Mutational analysis of a minibinder against a Rhynchospora CSN8/PSMD8/EIF3K domain protein

The binder covered a largely helical surface of a CSN8/PSMD8/EIF3K domain-containing protein from Rhynchospora, where nonpolar patches lay between acidic and basic residues. All structures and binding outcomes described here were computed rather than measured.

Target sequence: MVSDGAHFYDIAQTAQKEKCFLLPHVDVGREREKSLSCEIRKLGATMDLSQLHNALSSQSFDKVADICDELILHVASTGVGYQEEWPYAIHLLGHLYINDLNSARFLWKSVPQSIKEARPELVAAWKIGQCLWTKDYAGVYNAVQGFDWSPETSGIVTSFLENYRKKMFDLLTFAYSTIIISDVAHFMGMSEEDATKYAVEHGWSLDVPSKMLTVEKPKITTEQKVDSSKLQRLTEFVFHLEN

Starting binder, 63 residues: SEKEEVYKMLDKLKKKLEEHSDDFDDFDDDSGSEIDRLWYILYRLIKKAKSGNFEFVYKVLKN

Co-folded model of the target and the binder:
């Protein structure tokens, strides 16, 4: 099976420093900043996360990954690393939010082990990524619900899970004509009571004795058509960036 | 042009990183090395170049 993970397999074969790309020896001495702009020291000492905080407070979670990536590339270009203060969990969740699993995986691999050991929230965020990467779709709910998210991360995590549930419900609508309540609850990561309420609110019918839900399919006046945006999002959700 | 030069620089960087890595299993054994961090930076630079922002990528690669 081909995936973007396999795409970087060839890239990971060899590594060597090149002056142009390395901002070489990024974790080495801070003395090398003397001939560069004072902005390097200021960024390292007073890293400006205001754009990130604004995006989180305005619930613009779809912008989080790009904001973080622009900042980290800027820091990398200056040769200064304040990796211990870098918001790894938020950065990782930003990639997961936009379903960019390759970026999430490479970010995770780039994080020093000592930081991973010191930050259980980052590890919890990666558990979500692992479930997505291995196609353990039901496990996503366990990964989200199995950790007590900080106030800073709870917004993006909650929004991620709401979007994930909507995508899952759309997939079920596409894939089934009837489905038992317990299976909907499993796929949706909610109680049978909540799953039934959710499905009925979206027009599905419940047969109480059999505990079966009948899926309400949209009617199209022409031949039935698969919603291409759902298929594309599912493709991106599972196999993203391949194309 | 900047575009052609950026792609050559990115390919050169990729090959240098490949020389430093033995195989795929190195990513599974020990994460967070300097090499792992450089792979992330390379990955972001490639995506930035594909979006057409060659001037930024050129400046980062030149430094």
């Amino acid at each position: 099976m081909v995936s973007d993970g396999a795409h970087f397999y060839d890239i990971a074969q060899t590594a060597q420093k090149e002056k142009c790309f390395l901002l070489p020896h990024v974790d080495v001495g801070r003395e090398r900043e003397k001939s560069l702009s004072c902005e390097i020291r200021k960024l390292g000492a007073t890293m400006d996360l205001s754009q990130l905080h604004n995006a989180l407070s305005s619930q613009s979670f779809d912008k989080v990954a790009d904001i973080c990536d622009e900042l980290i590339l800027h820091v990398a270009s200056t040769g200064v690393g304040y990796q211990e203060e870098w918001p790894y969990a938020i950065h990782l969740l930003g990639h997961l939010y936009i379903n960019d699993l390759n970026s999430a995986r490479f970010l995770w691999k780039s994080v020093p082990q000592s930081i991973k050991e010191a930050r259980p929230e980052l590890v919890a965020a990666w558990k979500i990524g692992q479930c997505l990467w291995t196609k353990d779709y039901a496990g996503v709910y366990n990964a989200v619900q199995g950790f007590d998210w900080s106030p800073e991360t709870s917004g993006i995590v909650t929004s991620f899970l709401e979007n994930y549930r909507k995508k899952m419900f759309d997939l079920l609508t596409f894939a089934y004509s009837t489905i038992i309540i317990s299976d909907v609850a499993h796929f949706m990561g909610m109680s049978e009571e909540d799953a039934t309420k959710y499905a009925v609110e979206h027009g599905w019918s419940l047969d109480v004795p059999s505990k079966m839900l009948t899926v309400e399919k949209p009617k199209i006046t022409t031949e039935q058509k698969v919603d291409s945006s759902k298929l594309q999002r599912l493709t991106e959700f599972v196999f993203h960036l391949e194309n | 042009s900047e575009k052609e030069e950026v792609y050559k620089m990115l390919d050169k960087l990729k090959k240098k990183l490949e020389e430093h890595s033995d195989d795929f299993d190195d990513f599974d054994d020990d994460s967070g090395s300097e090499i792992d961090r450089l792979w992330y930076i390379l990955y972001r630079l490639i995506k930035k170049a594909k979006s057409g922002n060659f001037e930024f990528v050129y400046k980062v690669l030149k430094n």

The binder's second helix lay across target Ile72, Leu73, Phe106 and Leu107, beside the acidic Asp69, Glu70 and Asp100. The preceding binder loop met target Lys109 and Lys116. Each design was made from, and compared with, the best so far, termed the reference. Mutations always denote binder residues.

1. F24Y added a hydroxyl to a loop phenylalanine that grazed target Arg105. The binder was predicted to bind about as well as before. In a shifted pose, the tyrosine packed on target Lys109 and binder Arg44 paired with target Asp100, but neither contact brought an evident advantage.

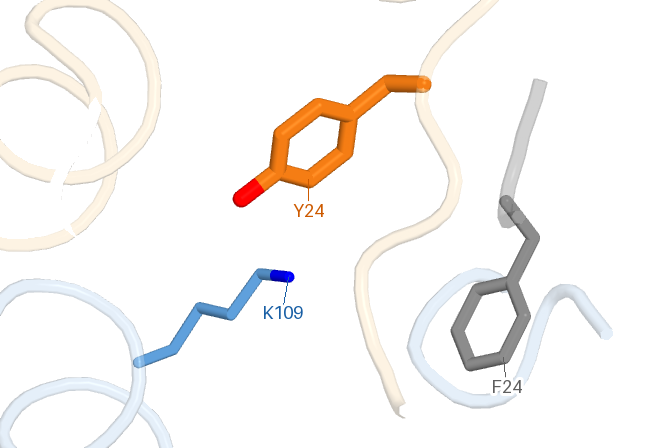
F24Y beside target Lys109, with the old binder overlaid on the new pose and the old side chain gray, the new one orange and target residues blue. In every panel, a dashed line is a polar contact in that particular model; only those that persist from model to model count as bonds in the text.

2. S21G and I35A shortened a loop residue and a second-helix residue, neither in steady contact with the target. The modelled binder was neither tighter nor looser than the reference. The pose moved, but both replacements remained free of stable contacts, suggesting that these side chains contributed little.

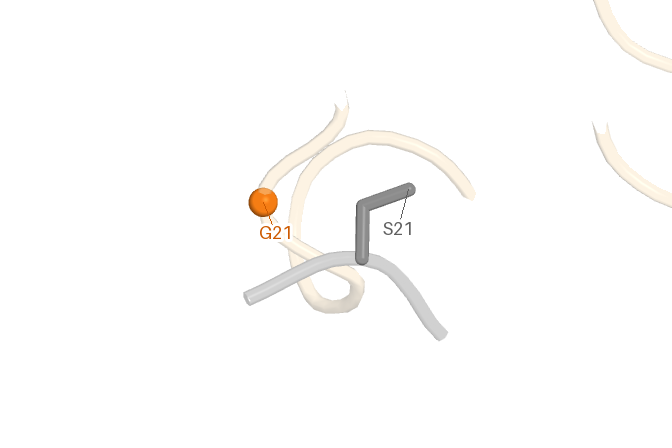
S21G, with the old binder overlaid on the new pose and no target residue near enough to draw.

3. F24P placed proline at the loop position that brushed target Arg105. Predicted binding went up, and this design became the reference. The binder repositioned, with Pro24 only skimming target Phe106 and Lys109. Such light contacts did not explain the gain, although proline may have favored a useful loop shape.

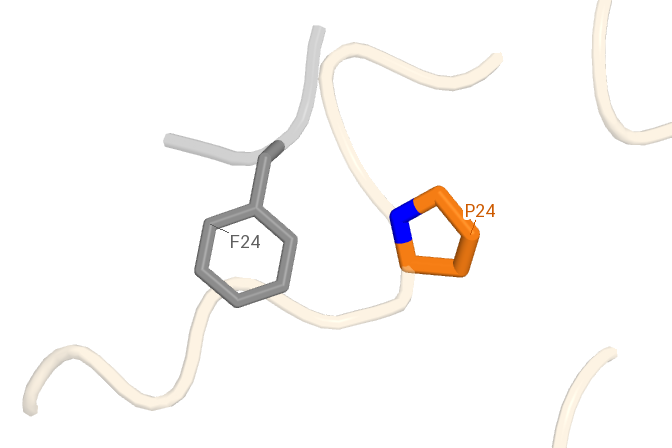
F24P, with the old binder overlaid on the new pose and no target residue near enough to draw.

4. P24F restored phenylalanine where proline skimmed target Phe106 and Lys109, while R37Y replaced a second-helix arginine that hydrogen-bonded to target Tyr82 and packed on Gln83. The computed interaction suffered. In the altered pose, Phe24 had no steady partner and Tyr37 rested on target Gly81. Undoing F24P may have been enough to cause the decline, though the lost hydrogen bond could have contributed.

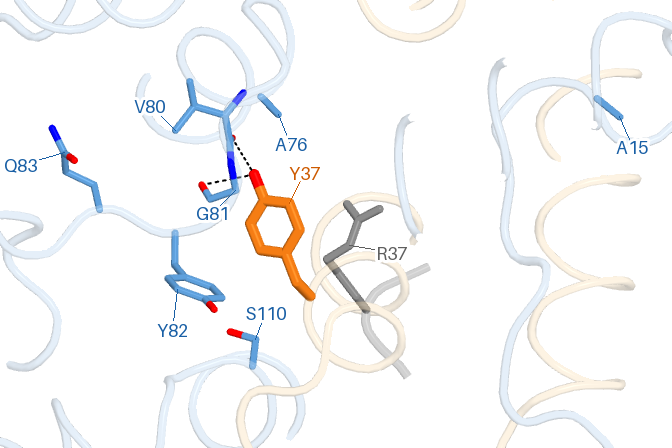
R37Y among target residues including Gly81, Tyr82 and Gln83.

5. S31D introduced a negative charge at a loop serine that lightly touched target Lys109, Lys116 and the residues Val111 to Gln113. The variant was predicted to be equivalent to the reference. Asp31 formed salt bridges with both lysines, while binder Phe56 gained packing on target Glu70 and binder Tyr43 left target Asn102. The cost of stripping water from the charges may have offset their attraction.

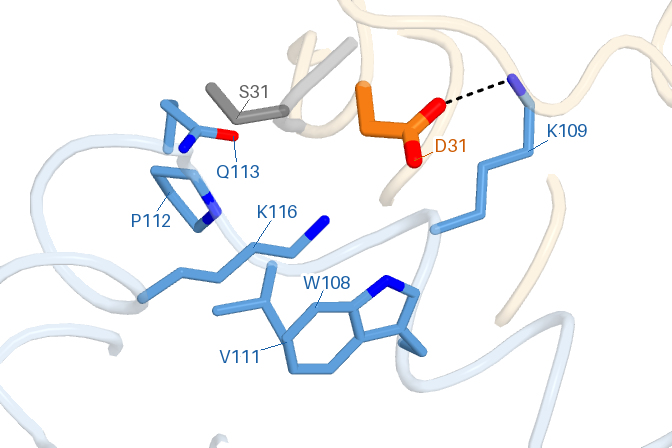
S31D with nearby target residues including Lys109 and Lys116.

6. G32Q altered a loop glycine whose backbone hydrogen-bonded to that of target Lys109. Y40I replaced a second-helix tyrosine that hydrogen-bonded to target Asp69, His91 and His95 and packed on Ile72, His91, Phe106 and Leu107. The binder was predicted to bind far worse, and no reliable pose emerged. Isoleucine lacks tyrosine's reach and hydroxyl, and glutamine restricts the backbone more than glycine, so either could have been responsible.

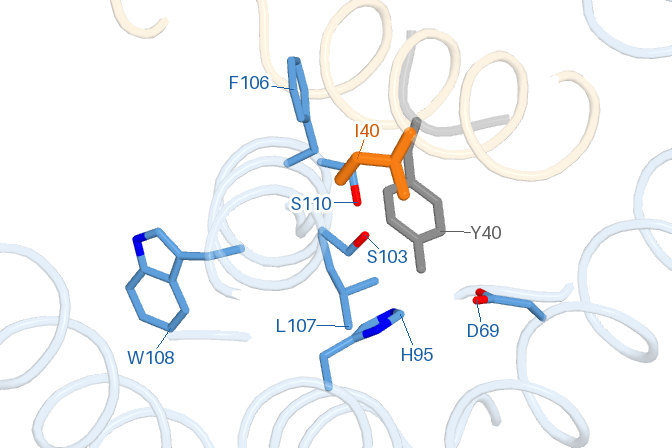
Y40I overlaid on the earlier pose, near target Asp69, His95, Phe106 and Leu107.

7. E5D and L17M changed two first-helix residues without lasting target contacts. The pair gave a looser predicted binder. The pose shifted and Met17 reached target Phe106, while Asp5 remained unengaged. These contacts did not account for the loss, which may instead have reflected a less stable helix.

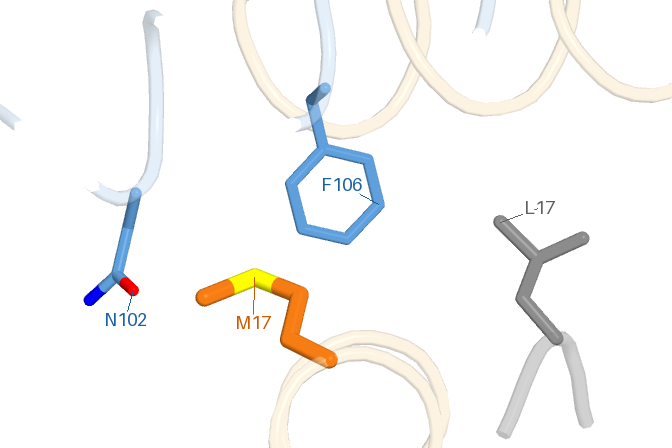
L17M near target Asn102 and Phe106, with the old binder overlaid on the new pose.

8. Y40R replaced the tyrosine bonded to target Asp69, His91 and His95, and K62E reversed a third-helix charge that had no steady partner. Predicted binding fell sharply, leaving the binder's placement uncertain. Charged, flexible arginine was plausibly a poor substitute for a ring packed against target Phe106 and Leu107, although its effect was not separated from that of K62E.

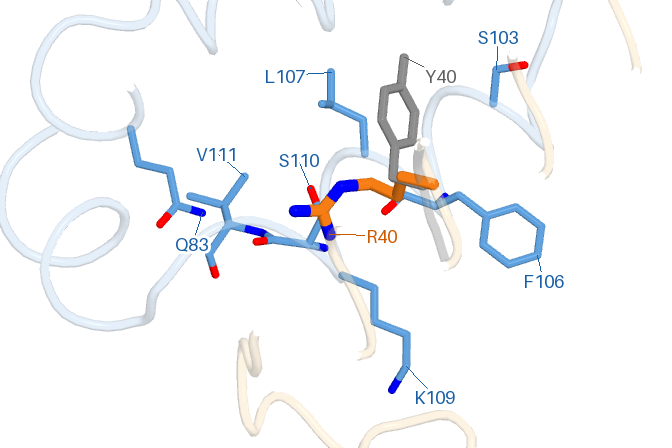
Y40R overlaid on the earlier pose, near target Ser103, Phe106 and Leu107.

9. S31P replaced the serine that grazed the target between Lys109 and Lys116. The modelled interaction suffered. The pose changed, and Pro31 held no steady contact. Unlike serine and the tolerated aspartate, proline offers no polar side chain and constrains the backbone, perhaps disturbing the loop's approach to the lysines.

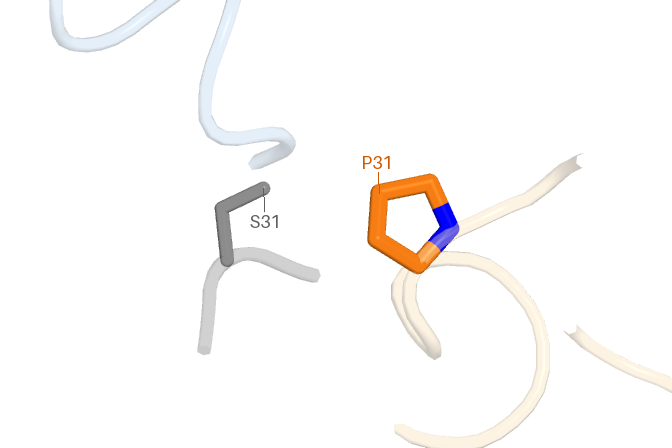
S31P, with the old binder overlaid on the new pose and no target residue near enough to draw.

10. I41M exchanged a second-helix isoleucine packed on target Phe8, Ile72 and Leu73, while K62D altered the unengaged third-helix lysine. The variant was a far weaker predicted binder and could not be placed with confidence. Methionine may have fitted this nonpolar patch less well than branched isoleucine. However, design 8 also carried an acid at position 62, so that charge remained suspect.

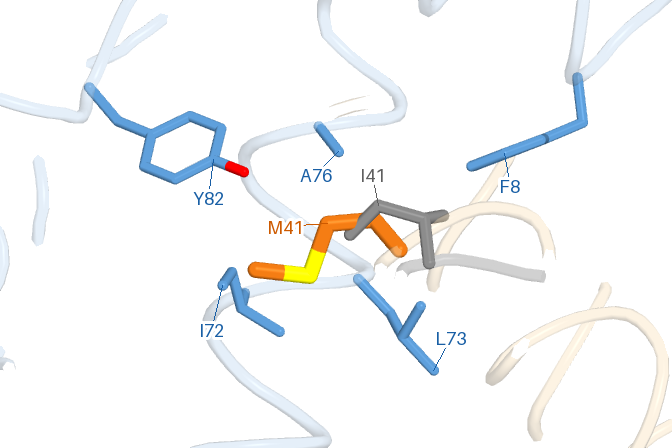
I41M overlaid on the earlier pose, near target Phe8, Ile72, Leu73 and Ala76.

11. K16E reversed the charge of a first-helix lysine that just reached target Tyr9. Predicted binding ended up about where it had been. The binder shifted and Glu16 made no stable contact, suggesting that the original one had mattered little.

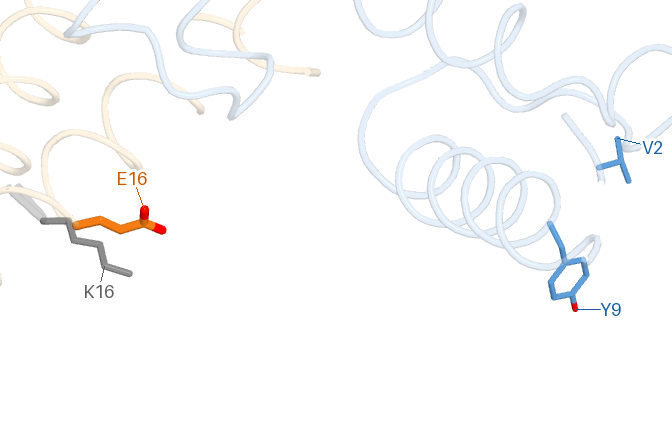
K16E near target Val2 and Tyr9.

12. R44L replaced a second-helix arginine that packed on target Asp69 and Leu73, formed a salt bridge with Asp69 and hydrogen-bonded to Ser103. N63S shortened the terminal residue, which brushed target His7. Together they gave a far tighter predicted binder, which became the reference. Leu44 kept the packing, and Ser63 lightly touched target His7 and Ser77. In the new pose, binder Lys47 took over the salt bridge to target Asp69, and binder Ser31 bonded to the backbone of target Lys109. Binder Tyr40 lost its bond to Asp69 but packed on target Ser110. Leucine probably suited the surface beside Leu73 better than a charge did, although neither mutation was tested alone.

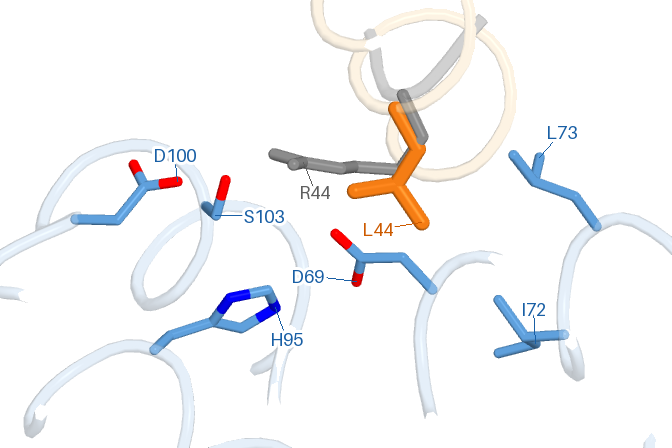
R44L among target residues including Asp69, Leu73 and Ser103.

13. L13H made polar a first-helix leucine packed on target Tyr9. Computed binding stayed flat. In a shifted pose, His13 packed on target Ala6 and Tyr9 and hydrogen-bonded to the Ala6 backbone, while binder Ser31 lost its bond to the target Lys109 backbone. Gain and loss may have cancelled.

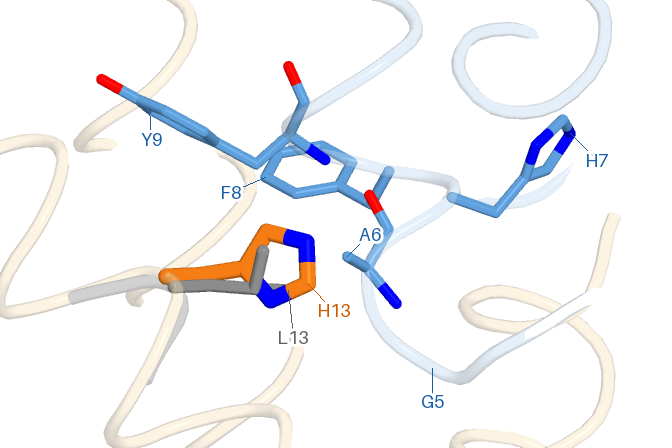
L13H beside target residues Gly5 to Tyr9.

14. P24I replaced the loop proline, which by then packed on target Phe106. The predicted interaction was essentially unaffected. Ile24 made no steady contact, and the bond from binder Ser31 to the target Lys109 backbone disappeared. Proline thus seemed dispensable here, and its earlier benefit may have come partly from removing an aromatic ring.

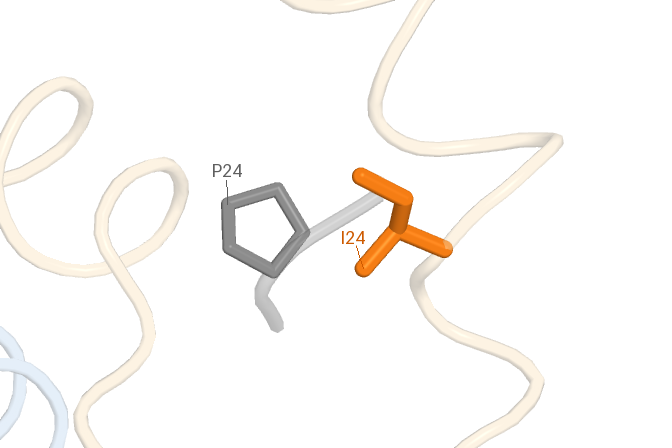
P24I, with the old binder overlaid on the new pose and no target residue near enough to draw.

15. K16H, G32I, I41T and F56R were combined. Lys16 had no steady partner, and Gly32 bonded to the backbone of target Lys109. Ile41 packed on target Phe8, Leu73 and Ala76, and third-helix Phe56 on target Glu70 and Leu73. The variant was predicted to be a far weaker binder, with no dependable pose. Making two residues against Leu73 polar while removing the loop glycine offered several plausible causes, none isolated.

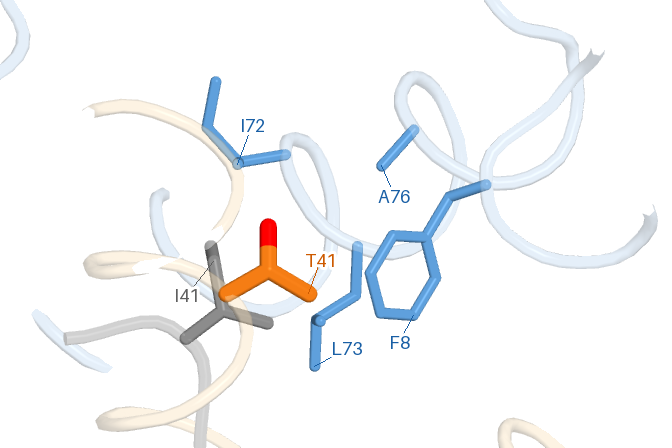
I41T near target Phe8, Ile72, Leu73 and Ala76.

16. D25N, S31D, R37Q and Y43H changed the loop and second helix. Asp25 grazed target Arg105, and Ser31 hydrogen-bonded to target Lys116 and the Lys109 backbone. Arg37 packed on target Tyr82, and Tyr43 on target Asn102, Ser103 and Phe106. The binder was predicted to bind better and became the reference. Asn25 had no steady contact, Asp31 paired with both lysines, and Gln37 packed on target Ser110. His43 retained the tyrosine's packing and bonded to Ser103, which binder Lys47 released. As the pose shifted, binder Lys12, Lys16 and His20 engaged target Tyr9, Gln13 and Ala12, respectively. S31D alone had been neutral earlier, so the gain probably depended on its companions or the changed background.

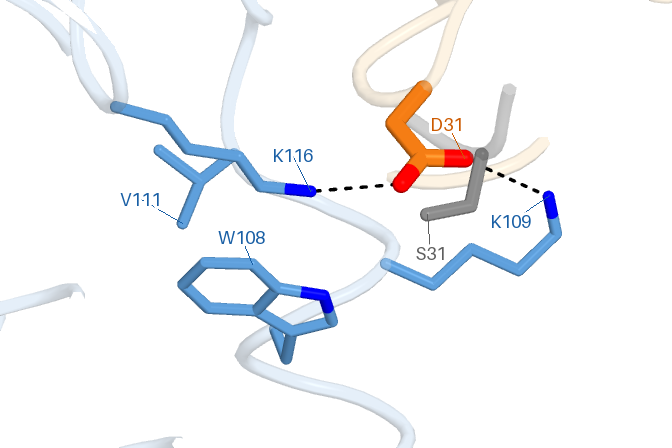
S31D with target Trp108, Lys109, Val111 and Lys116.

17. D22Y replaced an unengaged loop aspartate, and V60I enlarged a third-helix valine packed on target Phe8. The modelled binder was tighter and became the reference. Tyr22 packed on target Phe106 and Lys109, while Ile60 reached target Leu73, His74 and Ser77 as well as Phe8. Binder Phe27 settled against target Trp108 and Lys109, and binder Glu34 no longer lay near the like-charged target Glu18. Broader packing at either site, or both, plausibly explained the gain.

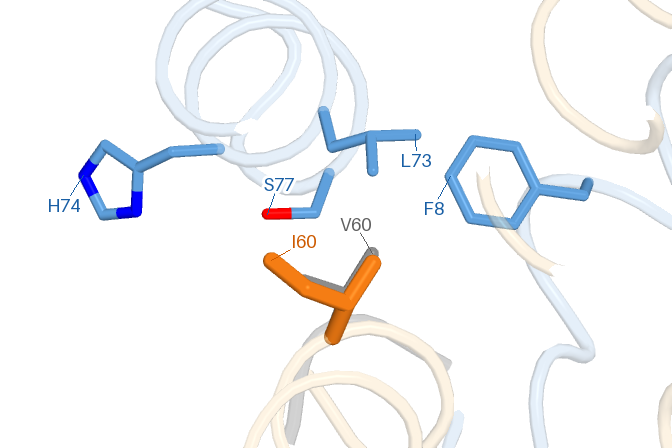
V60I against target Phe8, Leu73, His74 and Ser77.

Design 17 was the best overall, carrying D22Y, F24P, D25N, S31D, R37Q, Y43H, R44L, V60I and N63S. Its interface was modelled with confidence, and its predicted binding far exceeded that of the start.

Final binder: SEKEEVYKMLDKLKKKLEEHSYDPNDFDDDDGSEIDQLWYILHLLIKKAKSGNFEFVYKILKS

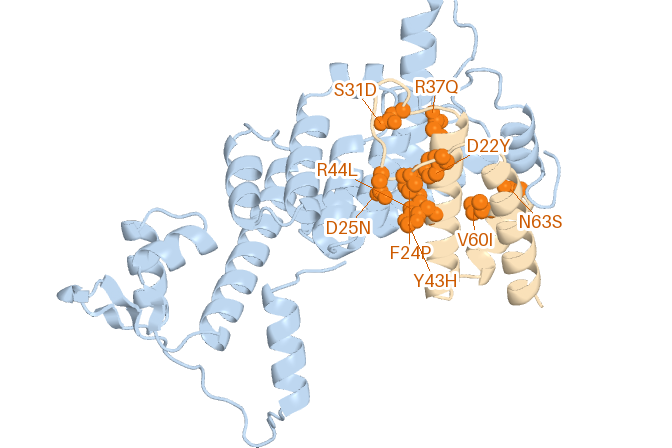
The final complex, with the target pale blue, the binder pale orange and side chains differing from the start shown as orange spheres.

The predictions favored a binder anchored by its second helix, with Tyr40 packed on target Phe106 and Leu107 and hydrogen-bonded to His91 and His95. Nonpolar binder residues Ile41, Leu44, Leu45, Phe56 and Ile60 surrounded target Leu73, with Ile41 and Ile60 also covering Phe8. Charge was accommodated around this core, where binder Lys47 and Lys48 met target Asp66, Asp69, Glu70 and Asp100.

In the binder loop, the favored arrangement kept Gly32 against the target Lys109 backbone, a small polar or acidic residue at position 31, proline or isoleucine at 24, and aromatic rings at 22 and 27. The predictions argued against proline at 31 and, less directly, against replacing Gly32, Tyr40, Ile41 or Phe56 or placing an acid at 62, changes tested only in combination. Added salt bridges or hydrogen bonds did not by themselves ensure better predicted binding.